The target is a DNA-binding protein from Gammaproteobacteria, or possibly one domain of it: MKLEQYLGIQIKRQRQAQELKLADVARIAGISQGMLSKIENAQVSTSLDNLSRLCDVLGMPMSKLFSQYDQQGSSALLVKADEGLEVVRRGTEKGHTYHLLNHTRGPKKSFEAYMVTMDDASEEFPTFSHPGTEFLHLLEGELIYRHGNQLYPMQAGDSLTFDGDIPHGPEQLVQVPIKLLSIMNYGAQGD

The starting design is a 64-residue minibinder: SNDNRSLAFIADIAYEIFRYMREQGSTKEAAREVADFLIDQLPPSPERDELKRRVEAIFNYFFN

Modelled complex:
Amino acid sequence: MKLEQYLGIQIKRQRQAQELKLADVARIAGISQGMLSKIENAQVSTSLDNLSRLCDVLGMPMSKLFSQYDQQGSSALLVKADEGLEVVRRGTEKGHTYHLLNHTRGPKKSFEAYMVTMDDASEEFPTFSHPGTEFLHLLEGELIYRHGNQLYPMQAGDSLTFDGDIPHGPEQLVQVPIKLLSIMNYGAQGD
Amino acid sequence: SNDNRSLAFIADIAYEIFRYMREQGSTKEAAREVADFLIDQLPPSPERDELKRRVEAIFNYFFN
């Protein structure tokens, strides 16, 4: 998405959210109706002066108008198989590999998704704890997973959902290699 | 009209724009595009050259 398209969309959204008519905003801002229509539809290059006038009328800081501009302009994020961020967790330095599958930018994210691989070099089985709910789906291998004092045998295709606040982690690797999808949902805290 | 095109105004707003963009996780490439838009608000001039120096310094502070 080009910057002009982004700016036009933001101005139109703010006007419509306040249920204001295009003609009224244009009059108060000192801009012709035709000019405002072109700005909202990204048909002209938008001057900073016109943006300032529109932001004053709409009651929004012009400095925040640009805050969510992303050159991709999409609500979707593609992470290629070889672009996942490798994350080292305490106690997983050998035989465990964590790849973050949804490395989103910004201060607010509601969940994280990891591809976890484990092999016969794994010498430590750490215990984890975190806020929110965790979902596991085993893609390959076989393991026994601990949650609190309970043990859960898992085979490929199995899923486990649990409260992340209770200590949890792999107990035993029964058949390697392990490929395990892990999703940690923090939604209640972030929303 | 108001002097919303002055070097001082554009440089001041650039700082806040890039601060908010960084807080929202905007890409360096998106911020580059906004930096160019801000510099282009002035016609070619010694004033625009100074604006460019200030905007580039702020951009690098937040995104380099």

Every structure and effect described here rests on a computed prediction of the interface, not on measurement.

The binder meets the target with two helices. Along the first, F9, I13, I17, Y20, M21 and Q24 follow the target's mostly helical stretch from M62 to Y69. On the second, A30 and E33 lie against target Y69, while V34, F37, L38 and Q41 cover a hydrophobic patch that includes target L3, L48, L51 and F66. From the binder's loops, N4 hydrogen-bonds to target S52, and S26 to the backbone of target S67 and Y69.

What does I17V do in the binder's first helix?

Predicted affinity is essentially unchanged, so the start remains the working design. Valine is one carbon smaller than isoleucine but still reaches target S63 and F66. Nearby, binder I10 picks up target L48 while binder I13 lets go of target S63.

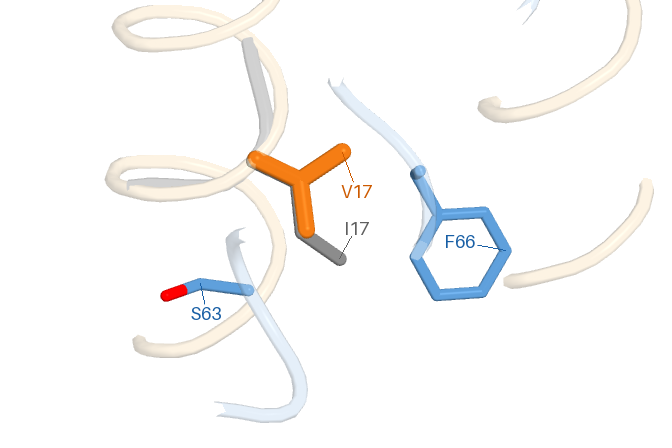
I17V is shown beside target S63 and F66, with the old side chain in gray, the new one in orange and target residues in blue. Dashes in these pictures mark polar contacts in a single prediction; only those that persist from model to model count as bonds in the text.

How does Q24L, at the end of that helix, compare?

The predicted effect is neutral, and the mutation is not kept. Leucine rests against target S67 as glutamine does, which suggests that the amide is dispensable in this setting. Binder I13 loses touch with target S63, and binder M21 with target F66, at no evident net cost.

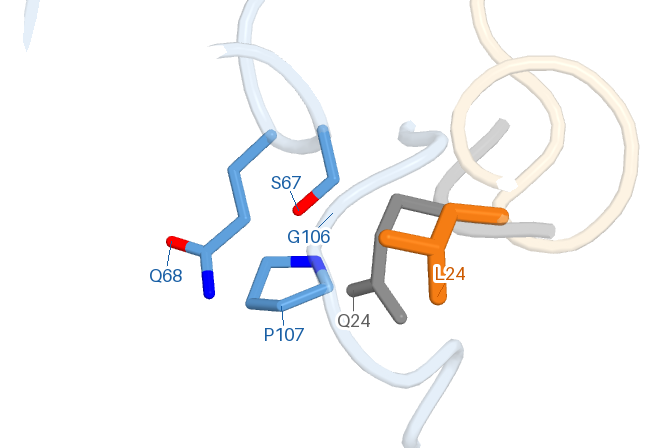
Q24L is shown with target S67, Q68, G106 and P107.

What happens with S26N+E33L?

This variant underperforms in silico and is set aside. In the working design, S26 hydrogen-bonds to the target backbone and E33 to target Y69. Leucine's side chain cannot form such a bond, and asparagine has a different reach from serine. Either could matter, but the variant has no reliable predicted placement, and the two mutations cannot be judged separately.

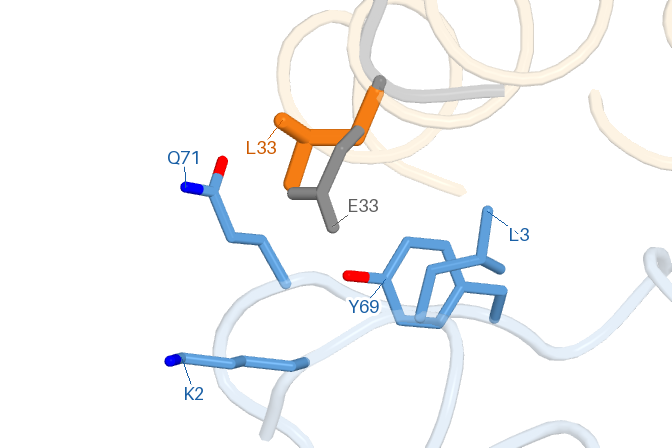
E33L is shown with target K2, L3, Y69 and Q71.

And V34M, in the second helix?

Predicted affinity decreases sharply, so the working design keeps V34. That valine sits against target L3 and F66 in the hydrophobic patch. Methionine is also hydrophobic, but its longer, unbranched chain may fit the space poorly. This is only an inference, since the variant's position on the target is uncertain.

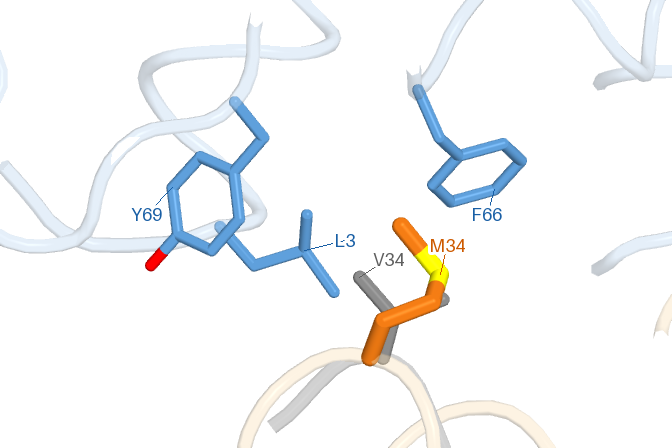
V34M is shown with target L3, F66 and Y69.

What about a polar side chain at binder position 17, with I17T?

The variant performs about level with the working design in silico and is not adopted. Threonine retains the contact with target F66 and trades target S63 for S67. Among the shifts around it, binder I13 gains target F66 as binder M21 loses it. Like isoleucine and valine, threonine branches close to the backbone, so shape may count for more here than hydrophobicity.

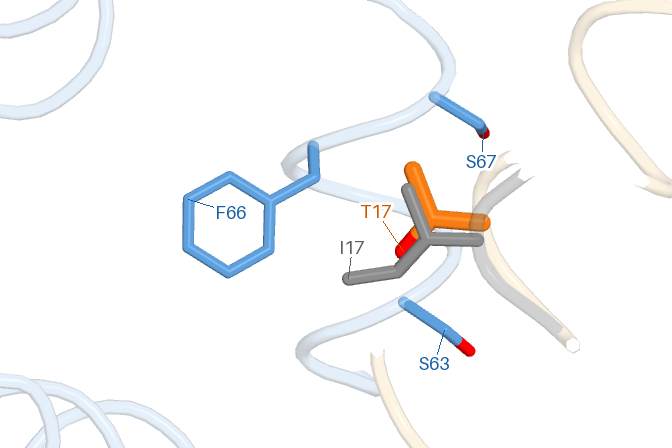
I17T is shown with target S63, F66 and S67.

How does Y20K+A30I fare?

The predicted effect is negative, and neither mutation is retained. Beforehand, Y20 lies across target S63, K64 and S67, and the small A30 tucks against target Y69 and D70. Lysine could bring a positive charge near target K64, and isoleucine could crowd the target loop. With no dependable structure for this complex, either or both may be responsible.

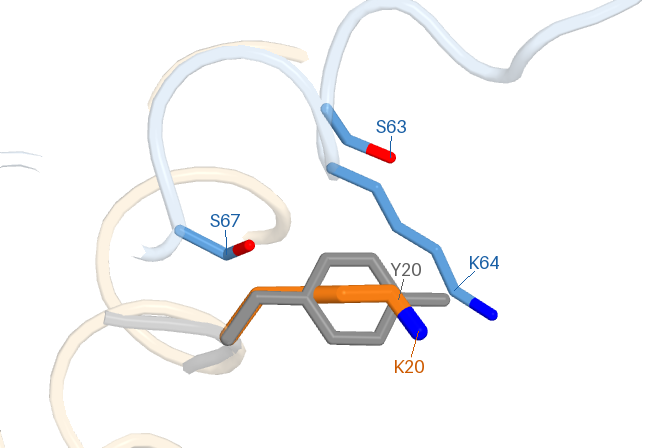
Y20K is shown with target S63, K64 and S67.

What follows from removing a charge with E16Q?

Predicted affinity holds steady, and the working design stays as it is. Glutamate and glutamine both just graze target S63, so the charge seems to matter little at this edge of the interface. Elsewhere, binder T27 gains a hydrogen bond to target D70, and binder Y20 loses contact with target S67.

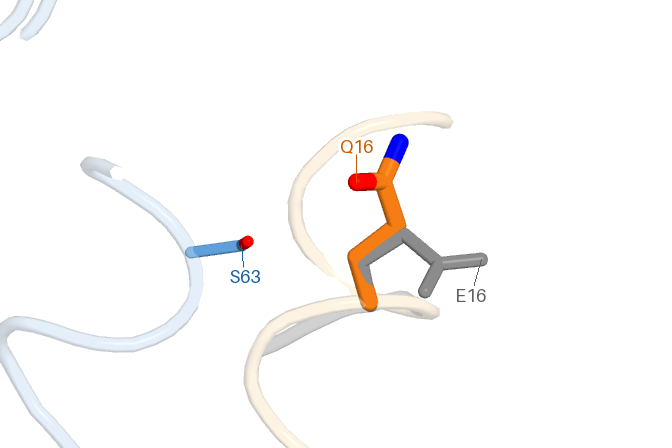
E16Q is shown beside target S63.

What does Y20Q do?

It outperforms the start in silico and becomes the working design. Where tyrosine leans on target S63, K64 and S67, glutamine concentrates on S63 and hydrogen-bonds to it. A flexible, neutral amide plausibly suits this serine-bearing face better than a large aromatic ring. The gain comes even though binder I13 and M21 lose their respective contacts with target S63 and F66.

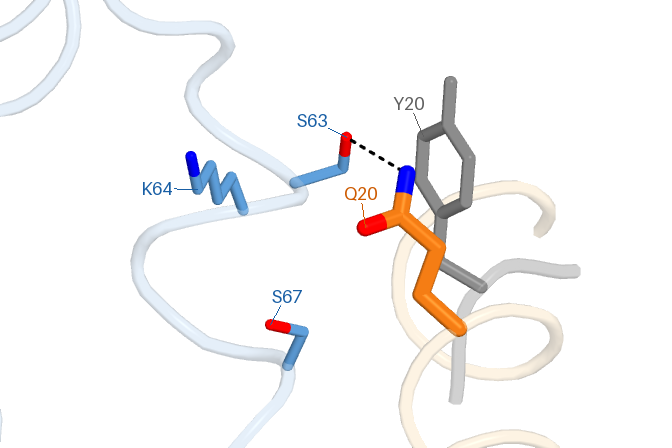
Y20Q is shown with target S63, K64 and S67.

With Q20 in place, what comes of T27K+E33W?

The predicted effect is strongly negative, and the pair is dropped. In the working design, T27 only brushes target D70, whereas E33 both lies against target Y69 and hydrogen-bonds to it. The variant cannot be placed with confidence. Both variants that replace E33 underperform, which hints that its bond matters, but each carries a second mutation that could share the blame.

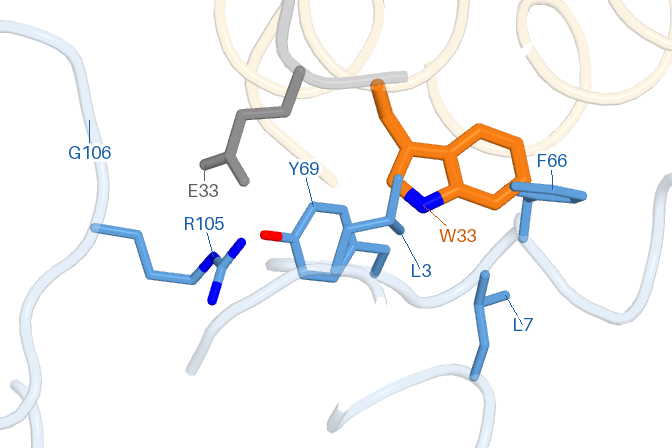
E33W is shown with target L3, L7, F66, Y69, R105 and G106.

How does the interface respond to M21F?

Predicted affinity decreases, so methionine stays. M21 touches target S67 and Y69, while phenylalanine touches F66 and S67. Binder S26 also loses its hydrogen bond to the backbone of target Y69, and binder F9 parts from target M62. The rigid ring may reach F66 at the expense of how the rest of the helix is seated.

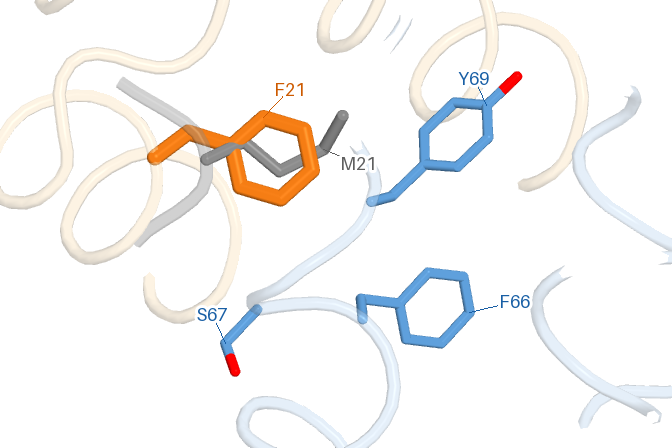
M21F is shown with target F66, S67 and Y69.

What is the effect of V34I?

The predicted effect is positive, and V34I joins Y20Q in the working design. Isoleucine keeps valine's contacts with target L3 and F66 and extends to Y69. Binder Q20 adds a hydrogen bond to target S67 and binder I13 regains target S63, although binder M21 and S26 give up their links to target Y69. Given the result with methionine, the site appears to welcome a little more bulk if the side chain stays compact and branched.

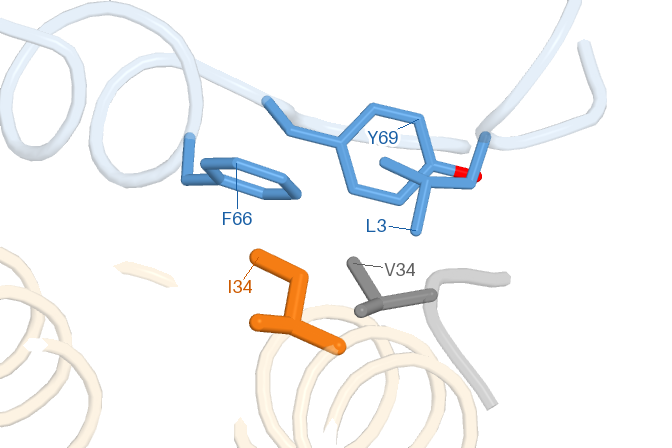
V34I is shown with target L3, F66 and Y69.

What about S26D, in the loop between the binder's helices?

The variant underperforms in silico, and serine is retained. By now S26 makes only glancing contact with target S67. Aspartate instead sits against target D70, bringing negative charges together. That repulsion, perhaps with the loss of a hydrogen bond from binder E33 to target Q71, seems to outweigh new hydrogen bonding between binder T27 and target D70.

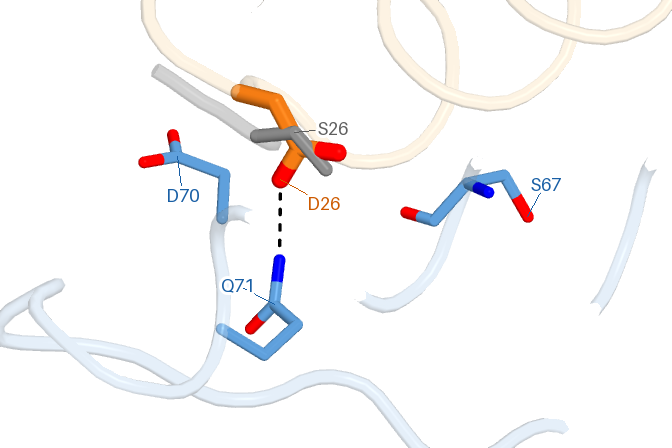
S26D is shown with target S67, D70 and Q71.

How does I17M compare with the working design?

Predicted affinity decreases steeply, and I17 stays. Isoleucine nestles against target S63 and F66, but the modelled complex with methionine is too uncertain to read contacts from. Since valine and threonine are tolerated in the starting design, the position probably prefers a short, branched side chain to a long, flexible one.

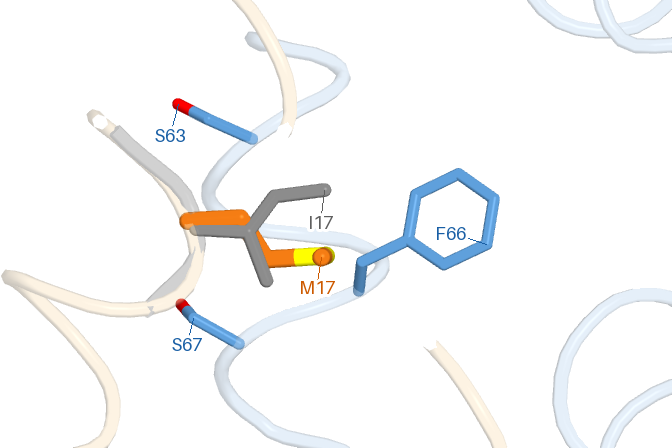
I17M is shown with target S63, F66 and S67.

What do the two loop mutations N4P+T27Q do together?

Predicted affinity increases, and both enter the working design. Proline gives up asparagine's hydrogen bond to target S52 and instead lays its ring against target D49 and S52, possibly stiffening the binder's opening loop as well. Q27 lightly touches target D70, where T27 has no consistent partner. The contacts change more at position 4, but neither mutation is tested alone, so the credit belongs to the pair.

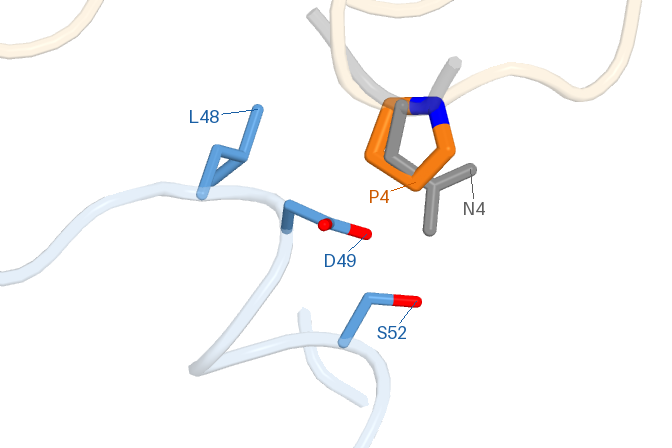
N4P is shown with target L48, D49 and S52.

What happens with Q24H?

Here the predicted effect is negative, so glutamine remains. Histidine preserves the hydrogen bond to the backbone of target S67, presses against that residue and adds a hydrogen bond to target E83. These contacts look favorable and do not explain the result.

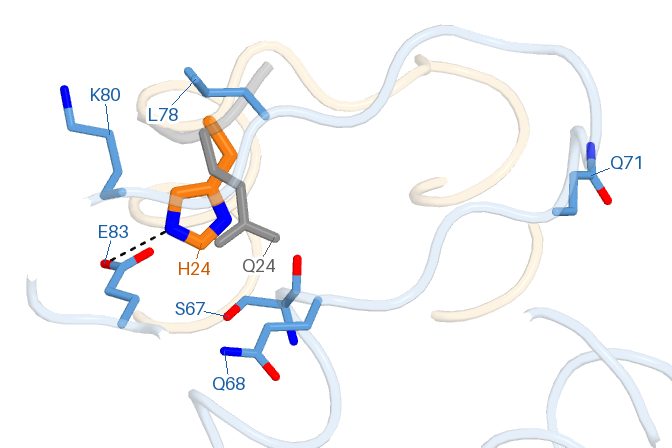
Q24H is shown with target S67, Q68, Q71, L78, K80 and E83.

And what does adding a charge with Q27E do?

Predicted affinity stays about the same, and the mutation is not carried forward. Glutamine skims target D70, and glutamate skims D70 and Q72. Unlike aspartate at binder position 26, this acid is only loosely engaged with target D70, which may be why its charge is tolerated.

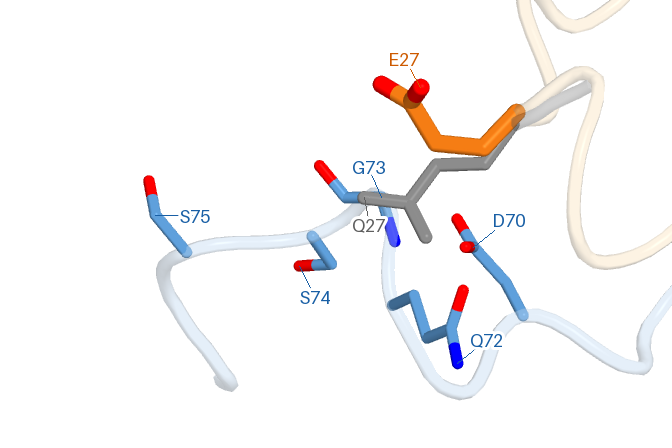
Q27E is shown with target D70, Q72, G73, S74 and S75.

Which design ranks highest overall?

The design carrying N4P+Y20Q+T27Q+V34I does. It outperforms the start in silico by a wide margin, and its interface is predicted with confidence. Its sequence is: SNDPRSLAFIADIAYEIFRQMREQGSQKEAAREIADFLIDQLPPSPERDELKRRVEAIFNYFFN

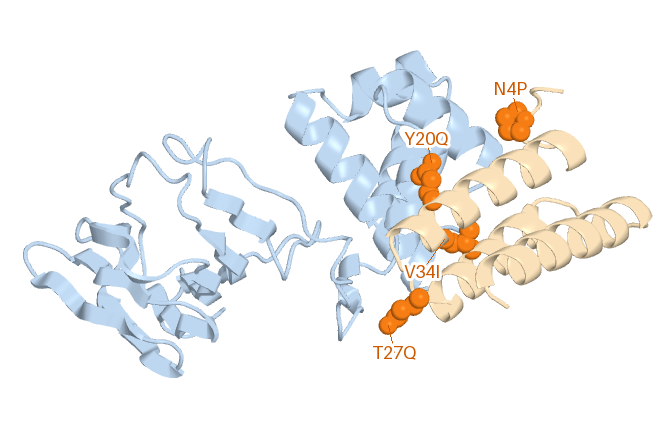
The whole final complex is shown with the target in pale blue, the binder in pale orange and the side chains that differ from the start as orange spheres.

What does this target want from a binder?

The predictions favor a closely fitted hydrophobic center. Binder I34, F37 and L38 cover target L3, L48, L51 and F66, while binder F9, I13 and I17 extend the coverage over target M62 and S63. Compact side chains branched near the backbone do best at binder positions 17 and 34: isoleucine, valine or threonine at 17, and isoleucine ahead of valine at 34.

Around that center, they favor hydrogen-bonding side chains: binder Q20 for target S63 and S67, binder Q24 and Q41 for the target backbone, and probably binder E33 for target Y69. In the binder's loops, P4 and Q27 are favored as a pair.

The predictions argue most strongly against methionine at binder position 17 or 34 and against T27K+E33W. They also disfavor phenylalanine at 21, histidine at 24, aspartate at 26 next to target D70, and the combinations S26N+E33L and Y20K+A30I.